# Swaps in a minibinder against a Microbacterium excisionase family protein

The target, an excisionase family DNA binding protein from Microbacterium: MTRTAIGEVLPDILFVPEVAERLRRSVDSVRWLINTKQLKAAKLGGRVCVRSSDLEKFIEDAFAEAS

The starting design, a 94-residue minibinder: PTLKERLDEIMAMVRELAAQEEGLPPGEEAMDDAEVRRILSMSKARAKRLLSIMLEGVLDELEEDEEDTRRFMIRMMLVNGPIFMEVIRRVEAQ

Backbone model:
Amino acid sequence: MTRTAIGEVLPDILFVPEVAERLRRSVDSVRWLINTKQLKAAKLGGRVCVRSSDLEKFIEDAFAEAS
Amino acid sequence: PTLKERLDEIMAMVRELAAQEEGLPPGEEAMDDAEVRRILSMSKARAKRLLSIMLEGVLDELEEDEEDTRRFMIRMMLVNGPIFMEVIRRVEAQ
């Protein structure tokens, strides 16, 4: 299932450069988030990738106000 | 072991590994003022749990067979290690 109602189909899997673009962060910053377990990721054929749903959750958690 | 002890062990490993390498570019600072403030806004227990998870991730990546991953983490910890130490100190002082 794609993330959007805008009529454009996006892949469920994002690679690091795409994650960086989505978050407006450097590639190294994204690698840091993944390697310190702040952003869930997996390897697909030896390449690091992130599920769109996991990225959305990361974004949502970042906007959650601490009580 | 305490968070400080774990970080000290990691930094000793990082420095030893870095001494075996030449021309490592500097890592990027990943923990800026905003991230530090976010961690310090958590309860002490929650902040300690998060920091422990982050340090376990660092150790896992330093032990990876893949050379690029180890070199990346070495570069990042040379910059972010001192930041981790200060954050740990402030969390423990809460």

Structures and binding changes alike came from computer prediction, and none was measured in the lab.

The site was a mostly helical stretch of the target, from R25 to Q38. Binder A30 and M31, in a loop, and F72, M76, M77, N80 and F84, on helix 4, gathered around target W32. Nearby, binder D60, D68 and R75 formed salt bridges with target K37, R31 and D28, respectively. Each mutant was made from and compared with the current lead, initially the starting design.

## R38K+F72R

Binder R38, on helix 2, grazed target Q38, while F72 lay against target D28, R31 and W32. The pair of swaps was predicted to be strongly deleterious, and no reliable pose emerged. Trading an aromatic ring for a positive charge beside target R31 was a plausible cause, though neither swap was isolated.

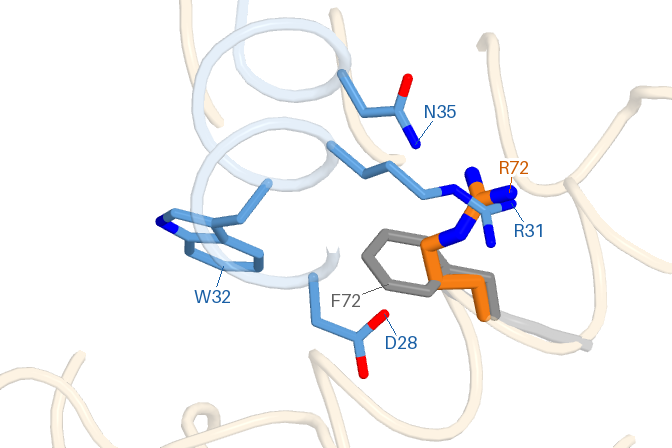
F72R overlaid on the earlier pose near target D28, R31, W32 and N35, with the old side chain gray, the new one orange and target residues blue. Dashes in these pictures mark polar contacts in a single prediction; the discussion ignores those that don't recur across predictions.

## N80Q+F84R

Binder N80 and F84 both touched target W32 from helix 4. The calculation strongly disfavored this mutant and could not place it with confidence. A longer amide, a new charge or both may have disturbed the packing around the tryptophan.

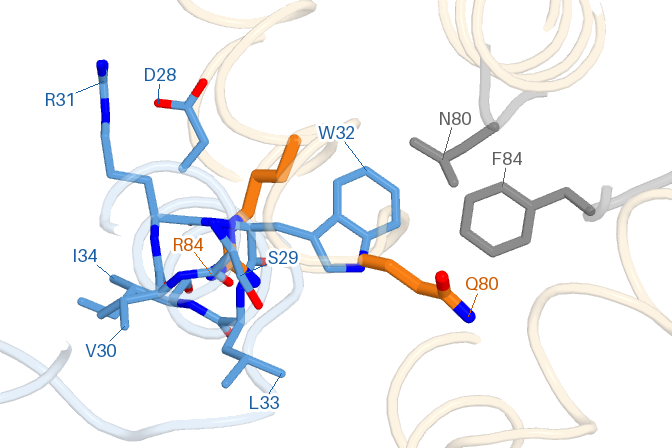
N80Q+F84R overlaid on the earlier pose, with target D28 through I34.

## M73R

Binder M73, on helix 4, rested against target N35. With arginine there, the design was predicted to bind far worse. Its pose was uncertain, but a bulky charged group probably fitted poorly in a space suited to nonpolar methionine.

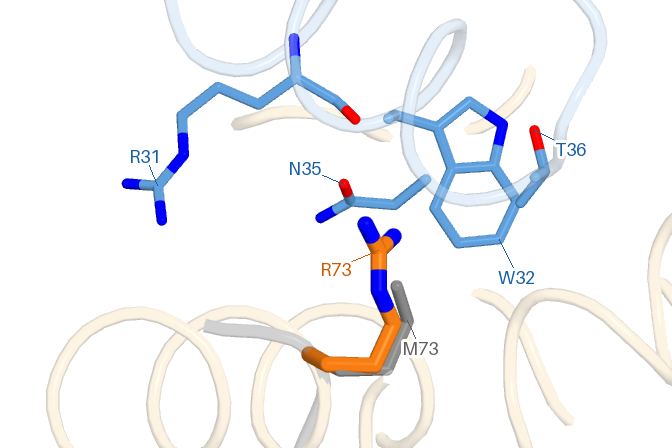
M73R overlaid on the earlier pose, with target R31, W32, N35 and T36.

## F72G

This swap removed the binder ring that covered target D28, R31 and W32. It was predicted to be harmful and left no dependable pose. Lost aromatic packing would fit both this result and the earlier mutant containing F72R, and glycine may also have loosened helix 4.

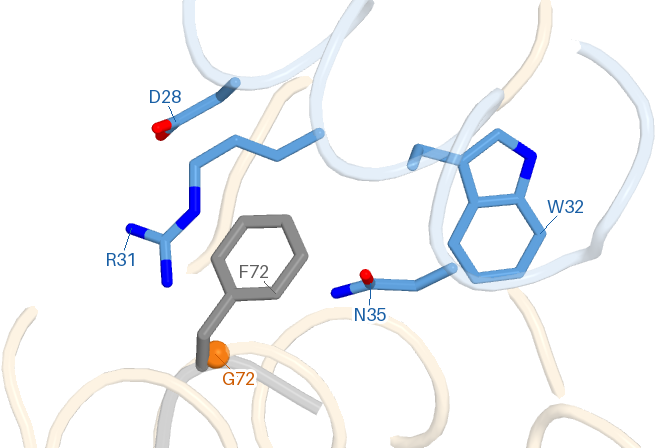
F72G overlaid on the earlier pose, with target D28, R31, W32 and N35.

## I53T

Binder I53, on helix 3, leaned on K37 in a target loop. The modelled interface improved greatly, and this mutant became the current lead. T53 still touched that lysine, while binder R75 now sat near the like-charged target R31. A smaller, polar side chain may have suited the lysine's surroundings, but the contacts did not explain so large a gain.

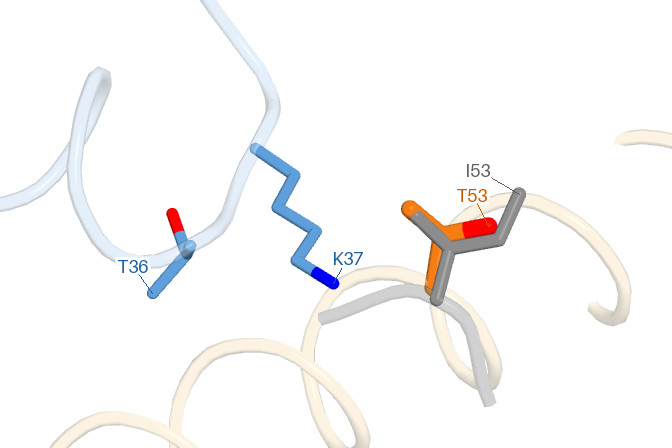
I53T beside target T36 and K37.

## R46G+D68G

Binder R46, on helix 3, brushed target E65, and D68, on helix 4, paired with target R31. The two glycines were predicted to be very harmful, with no trustworthy placement on the target. Removing the salt bridge's acid or making the helices more flexible could each have contributed.

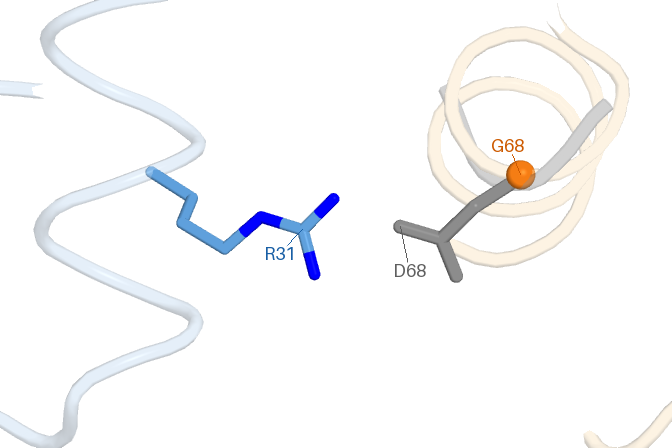
D68G overlaid on the earlier pose, with target R31.

## E29R+E35D

Binder E29, in a loop, had no consistent target contact, whereas E35, on helix 2, formed a salt bridge with target R25. The calculation favored the pair, and both swaps were carried forward. Binder R29 found no regular partner, and D35 kept the bridge. The shorter acid or the less negative overall charge may have helped, but the contacts gave no clear reason.

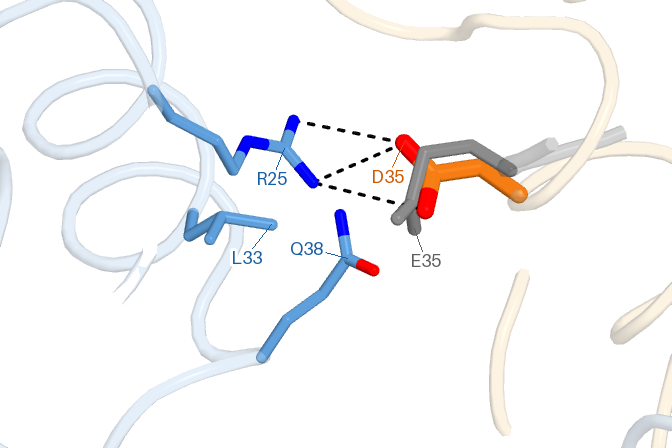
E35D with target R25, L33 and Q38.

## D68Y+F72K

On helix 4, binder D68 bridged to target R31, and F72 contacted target D28, R31 and W32. This mutant was predicted to bind far worse, and its pose was unresolved. Losing an acid and adding a lysine near target R31 probably spoiled the charge match, on top of losing the ring at position 72.

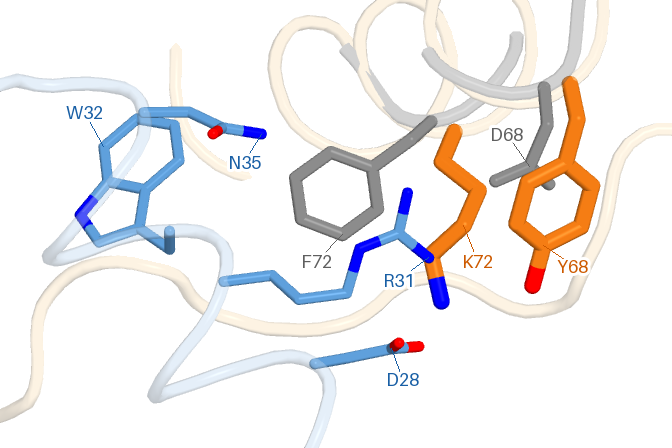
D68Y+F72K overlaid on the earlier pose, with target D28, R31, W32 and N35.

## E61S

Binder E61, on helix 3, sat against target N35. Serine was predicted to be beneficial and joined the current lead. S61 only skimmed that asparagine, and binder M42 lost its contact with target E65. Since the gain came with less contact, the long, charged glutamate may have been an awkward fit.

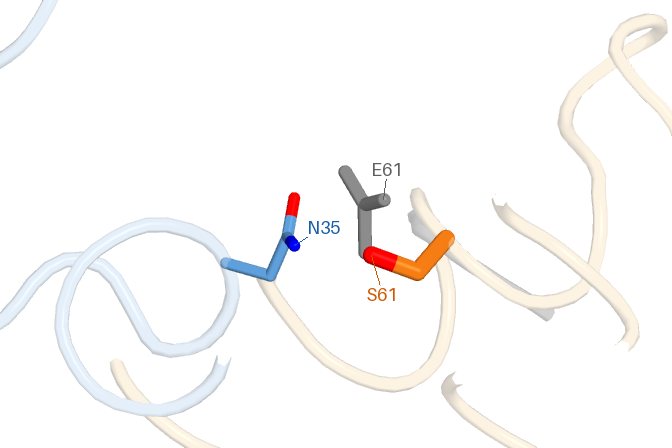
E61S beside target N35.

## R75Y+M76I

Binder R75 paired with target D28 close to target R31, and its helix 4 neighbor M76 touched target W32. The swaps were strongly disfavored, leaving no credible pose. Tyrosine could not supply the positive charge, and branched isoleucine may have fitted the tryptophan poorly.

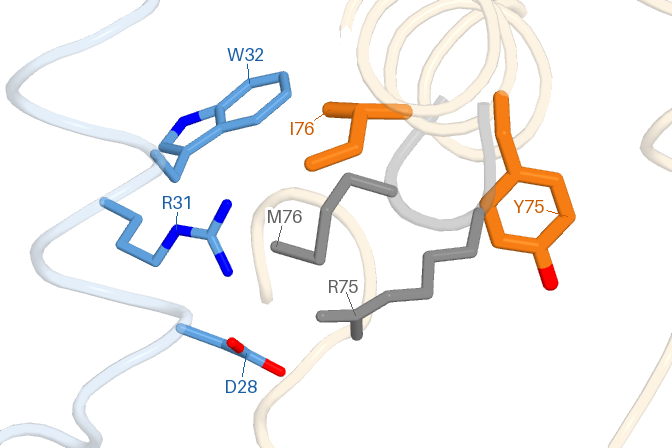
R75Y+M76I overlaid on the earlier pose, with target D28, R31 and W32.

## M54Q

Binder M54, on helix 3, lay across target T36 and Q38. With glutamine, the modelled interface deteriorated sharply. Q54 held no lasting target contact, and binder M31, R38 and R46 lost their respective interactions with target W32, Q38 and E65. Glutamine is close to methionine in size, so its polar tip likely unsettled packing that positioned the wider interface.

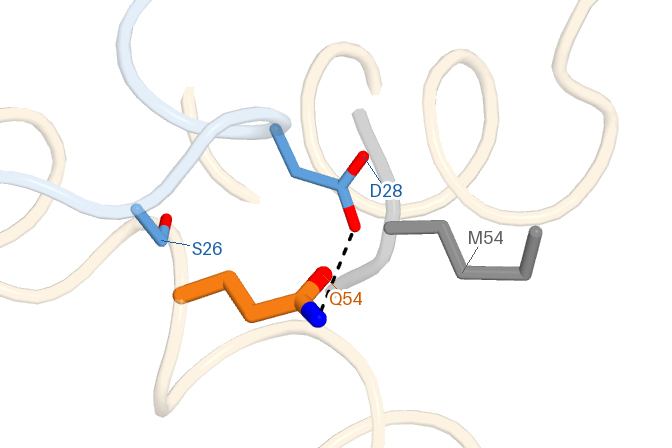
M54Q with target S26 and D28, the old binder overlaid on the new pose.

## R75M

Binder R75 sat near opposite charges, bridging to target D28 while close to target R31. Methionine was predicted to be highly deleterious and gave no reliable pose. This single swap suggested that the salt bridge outweighed any repulsion from the target arginine, and that length without charge was insufficient.

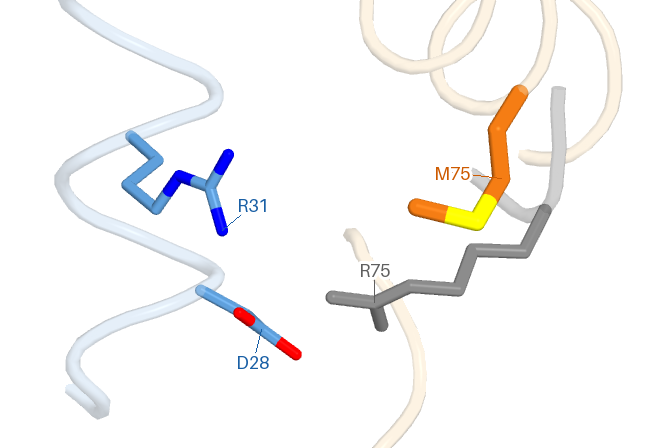
R75M overlaid on the earlier pose, with target D28 and R31.

## A34S+R38I

On helix 2, binder A34 had no regular target partner, while R38 now hydrogen bonded to target Q38 and touched target E65. The pair was predicted to be neutral and was not kept. S34 also lacked a partner, and I38 retained only the E65 contact, suggesting that the hydrogen bond was dispensable.

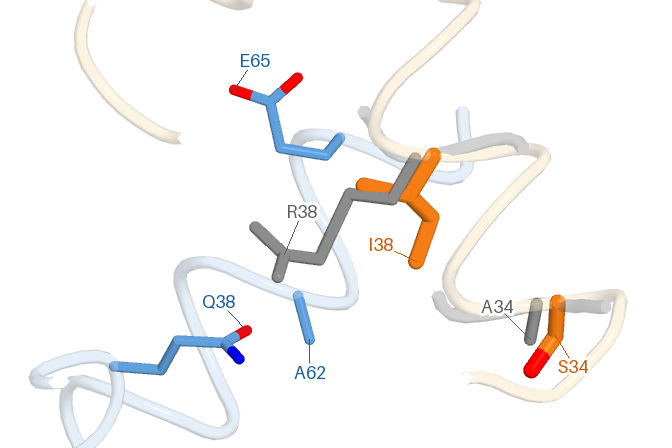
A34S+R38I with target Q38, A62 and E65.

## N80L

Binder N80 was a polar member of the helix 4 cluster around target W32. Leucine was predicted to be very harmful, and the binder could not be placed reliably. Together with the mutant containing N80Q, this hinted that asparagine's compact shape or exact amide position mattered more than hydrophobicity.

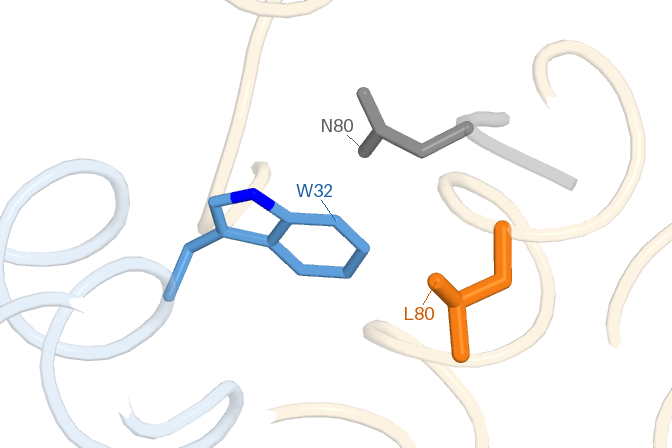
N80L overlaid on the earlier pose, with target W32.

## E28Y

Binder E28, in a loop, hydrogen bonded to target S26 and touched the like-charged target D28. The tyrosine mutant was predicted to bind worse. Y28 still touched target D28 and hydrogen bonded to the backbone of target D28 and S29. However, the S26 bond was gone, and target R25 lost its hydrogen bond to the binder A30 backbone and its salt bridge with binder D35. Those losses apparently outweighed any relief of repulsion.

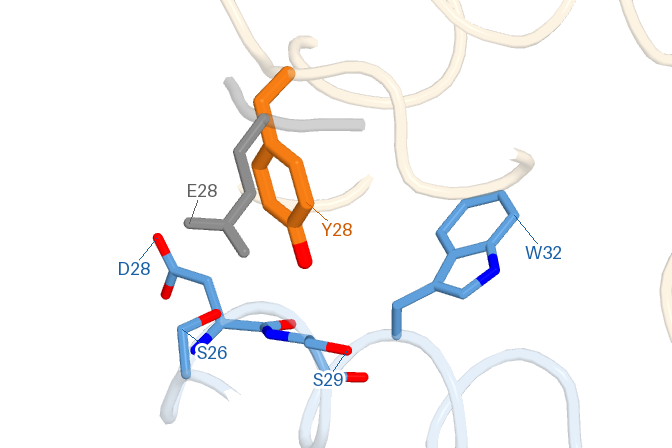
E28Y with target S26, D28, S29 and W32.

## M54I+G57S

On helix 3, binder M54 contacted target T36 and Q38, and G57 lightly met target N35, T36 and K37. The calculation strongly disfavored the combination. I54 touched target W32 and T36, and S57 touched T36, but binder M31 came off target W32, and binder T53 and D60 lost their hold on target K37. Branching at 54 or added bulk at 57 may have displaced the helix.

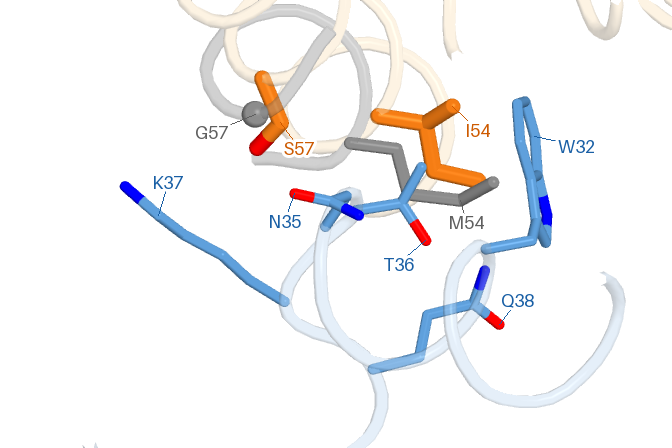
M54I+G57S with target W32 and N35 through Q38.

## M73F+R75N

In the current lead, binder M73 touched target W32 and N35, and R75 paired with target D28. The modelled interface deteriorated greatly. F73 kept methionine's contacts and added target T36, but N75 had no stable partner. Binder D68 also lost its bridge to target R31, and F72 left target W32. The missing charge was a likely contributor, given R75M, though the new ring could have shared the blame.

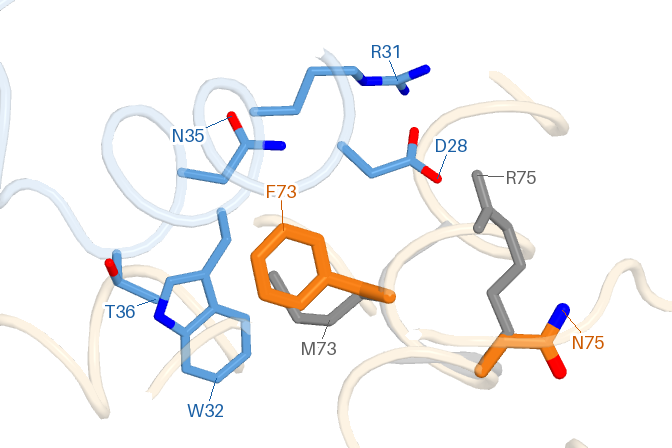
M73F+R75N with target D28, R31, W32, N35 and T36.

## M54L

Leucine replaced the binder methionine that spanned target T36 and Q38. The swap was predicted to be deleterious. L54 reached only T36, and binder E28, M31 and R38 lost, respectively, packing on target D28, packing on target W32 and a hydrogen bond to target Q38. Nonpolar character seemed insufficient without methionine's unbranched reach.

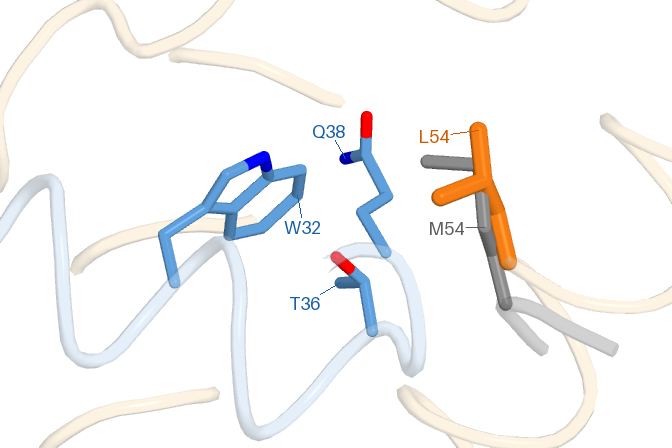
M54L with target W32, T36 and Q38.

## The final design and what the target wants

The best design carried E29R+E35D+I53T+E61S. It had a confidently modelled interface and was predicted to bind far better than the start.

Its sequence: PTLKERLDEIMAMVRELAAQEEGLPPGERAMDDADVRRILSMSKARAKRLLSTMLEGVLDSLEEDEEDTRRFMIRMMLVNGPIFMEVIRRVEAQ

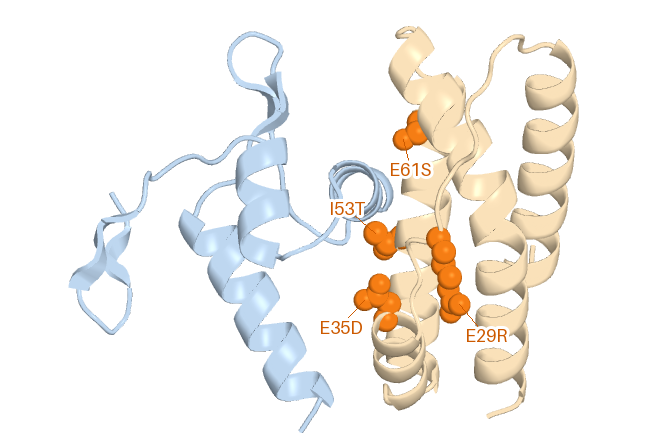
The final complex, with the target pale blue, the binder pale orange and side chains that differ from the start as orange spheres.

The predictions favored a closely fitted, uncharged surface around target W32, with an aromatic ring at binder position 72, methionine at 73 and compact asparagine at 80. Binder M76 and F84 were changed only in pairs, so their individual importance remained uncertain, and A30, M31 and M77 went untested. Against target T36 and Q38, binder position 54 did best with flexible methionine.

Around that core, the calculation favored keeping complementary charges, most clearly binder R75 against target D28. The best design also kept acids at binder 35, 60 and 68, facing target R25, K37 and R31, and preferred glutamate to tyrosine at 28, beside target S26. Small polar residues were favored on helix 3: threonine at 53 near target K37, and serine at 61 near target N35.

The predictions argued against adding positive charge around target W32, branching or adding polarity at binder 54, and giving up a salt bridge or hydrogen bond merely to separate like charges.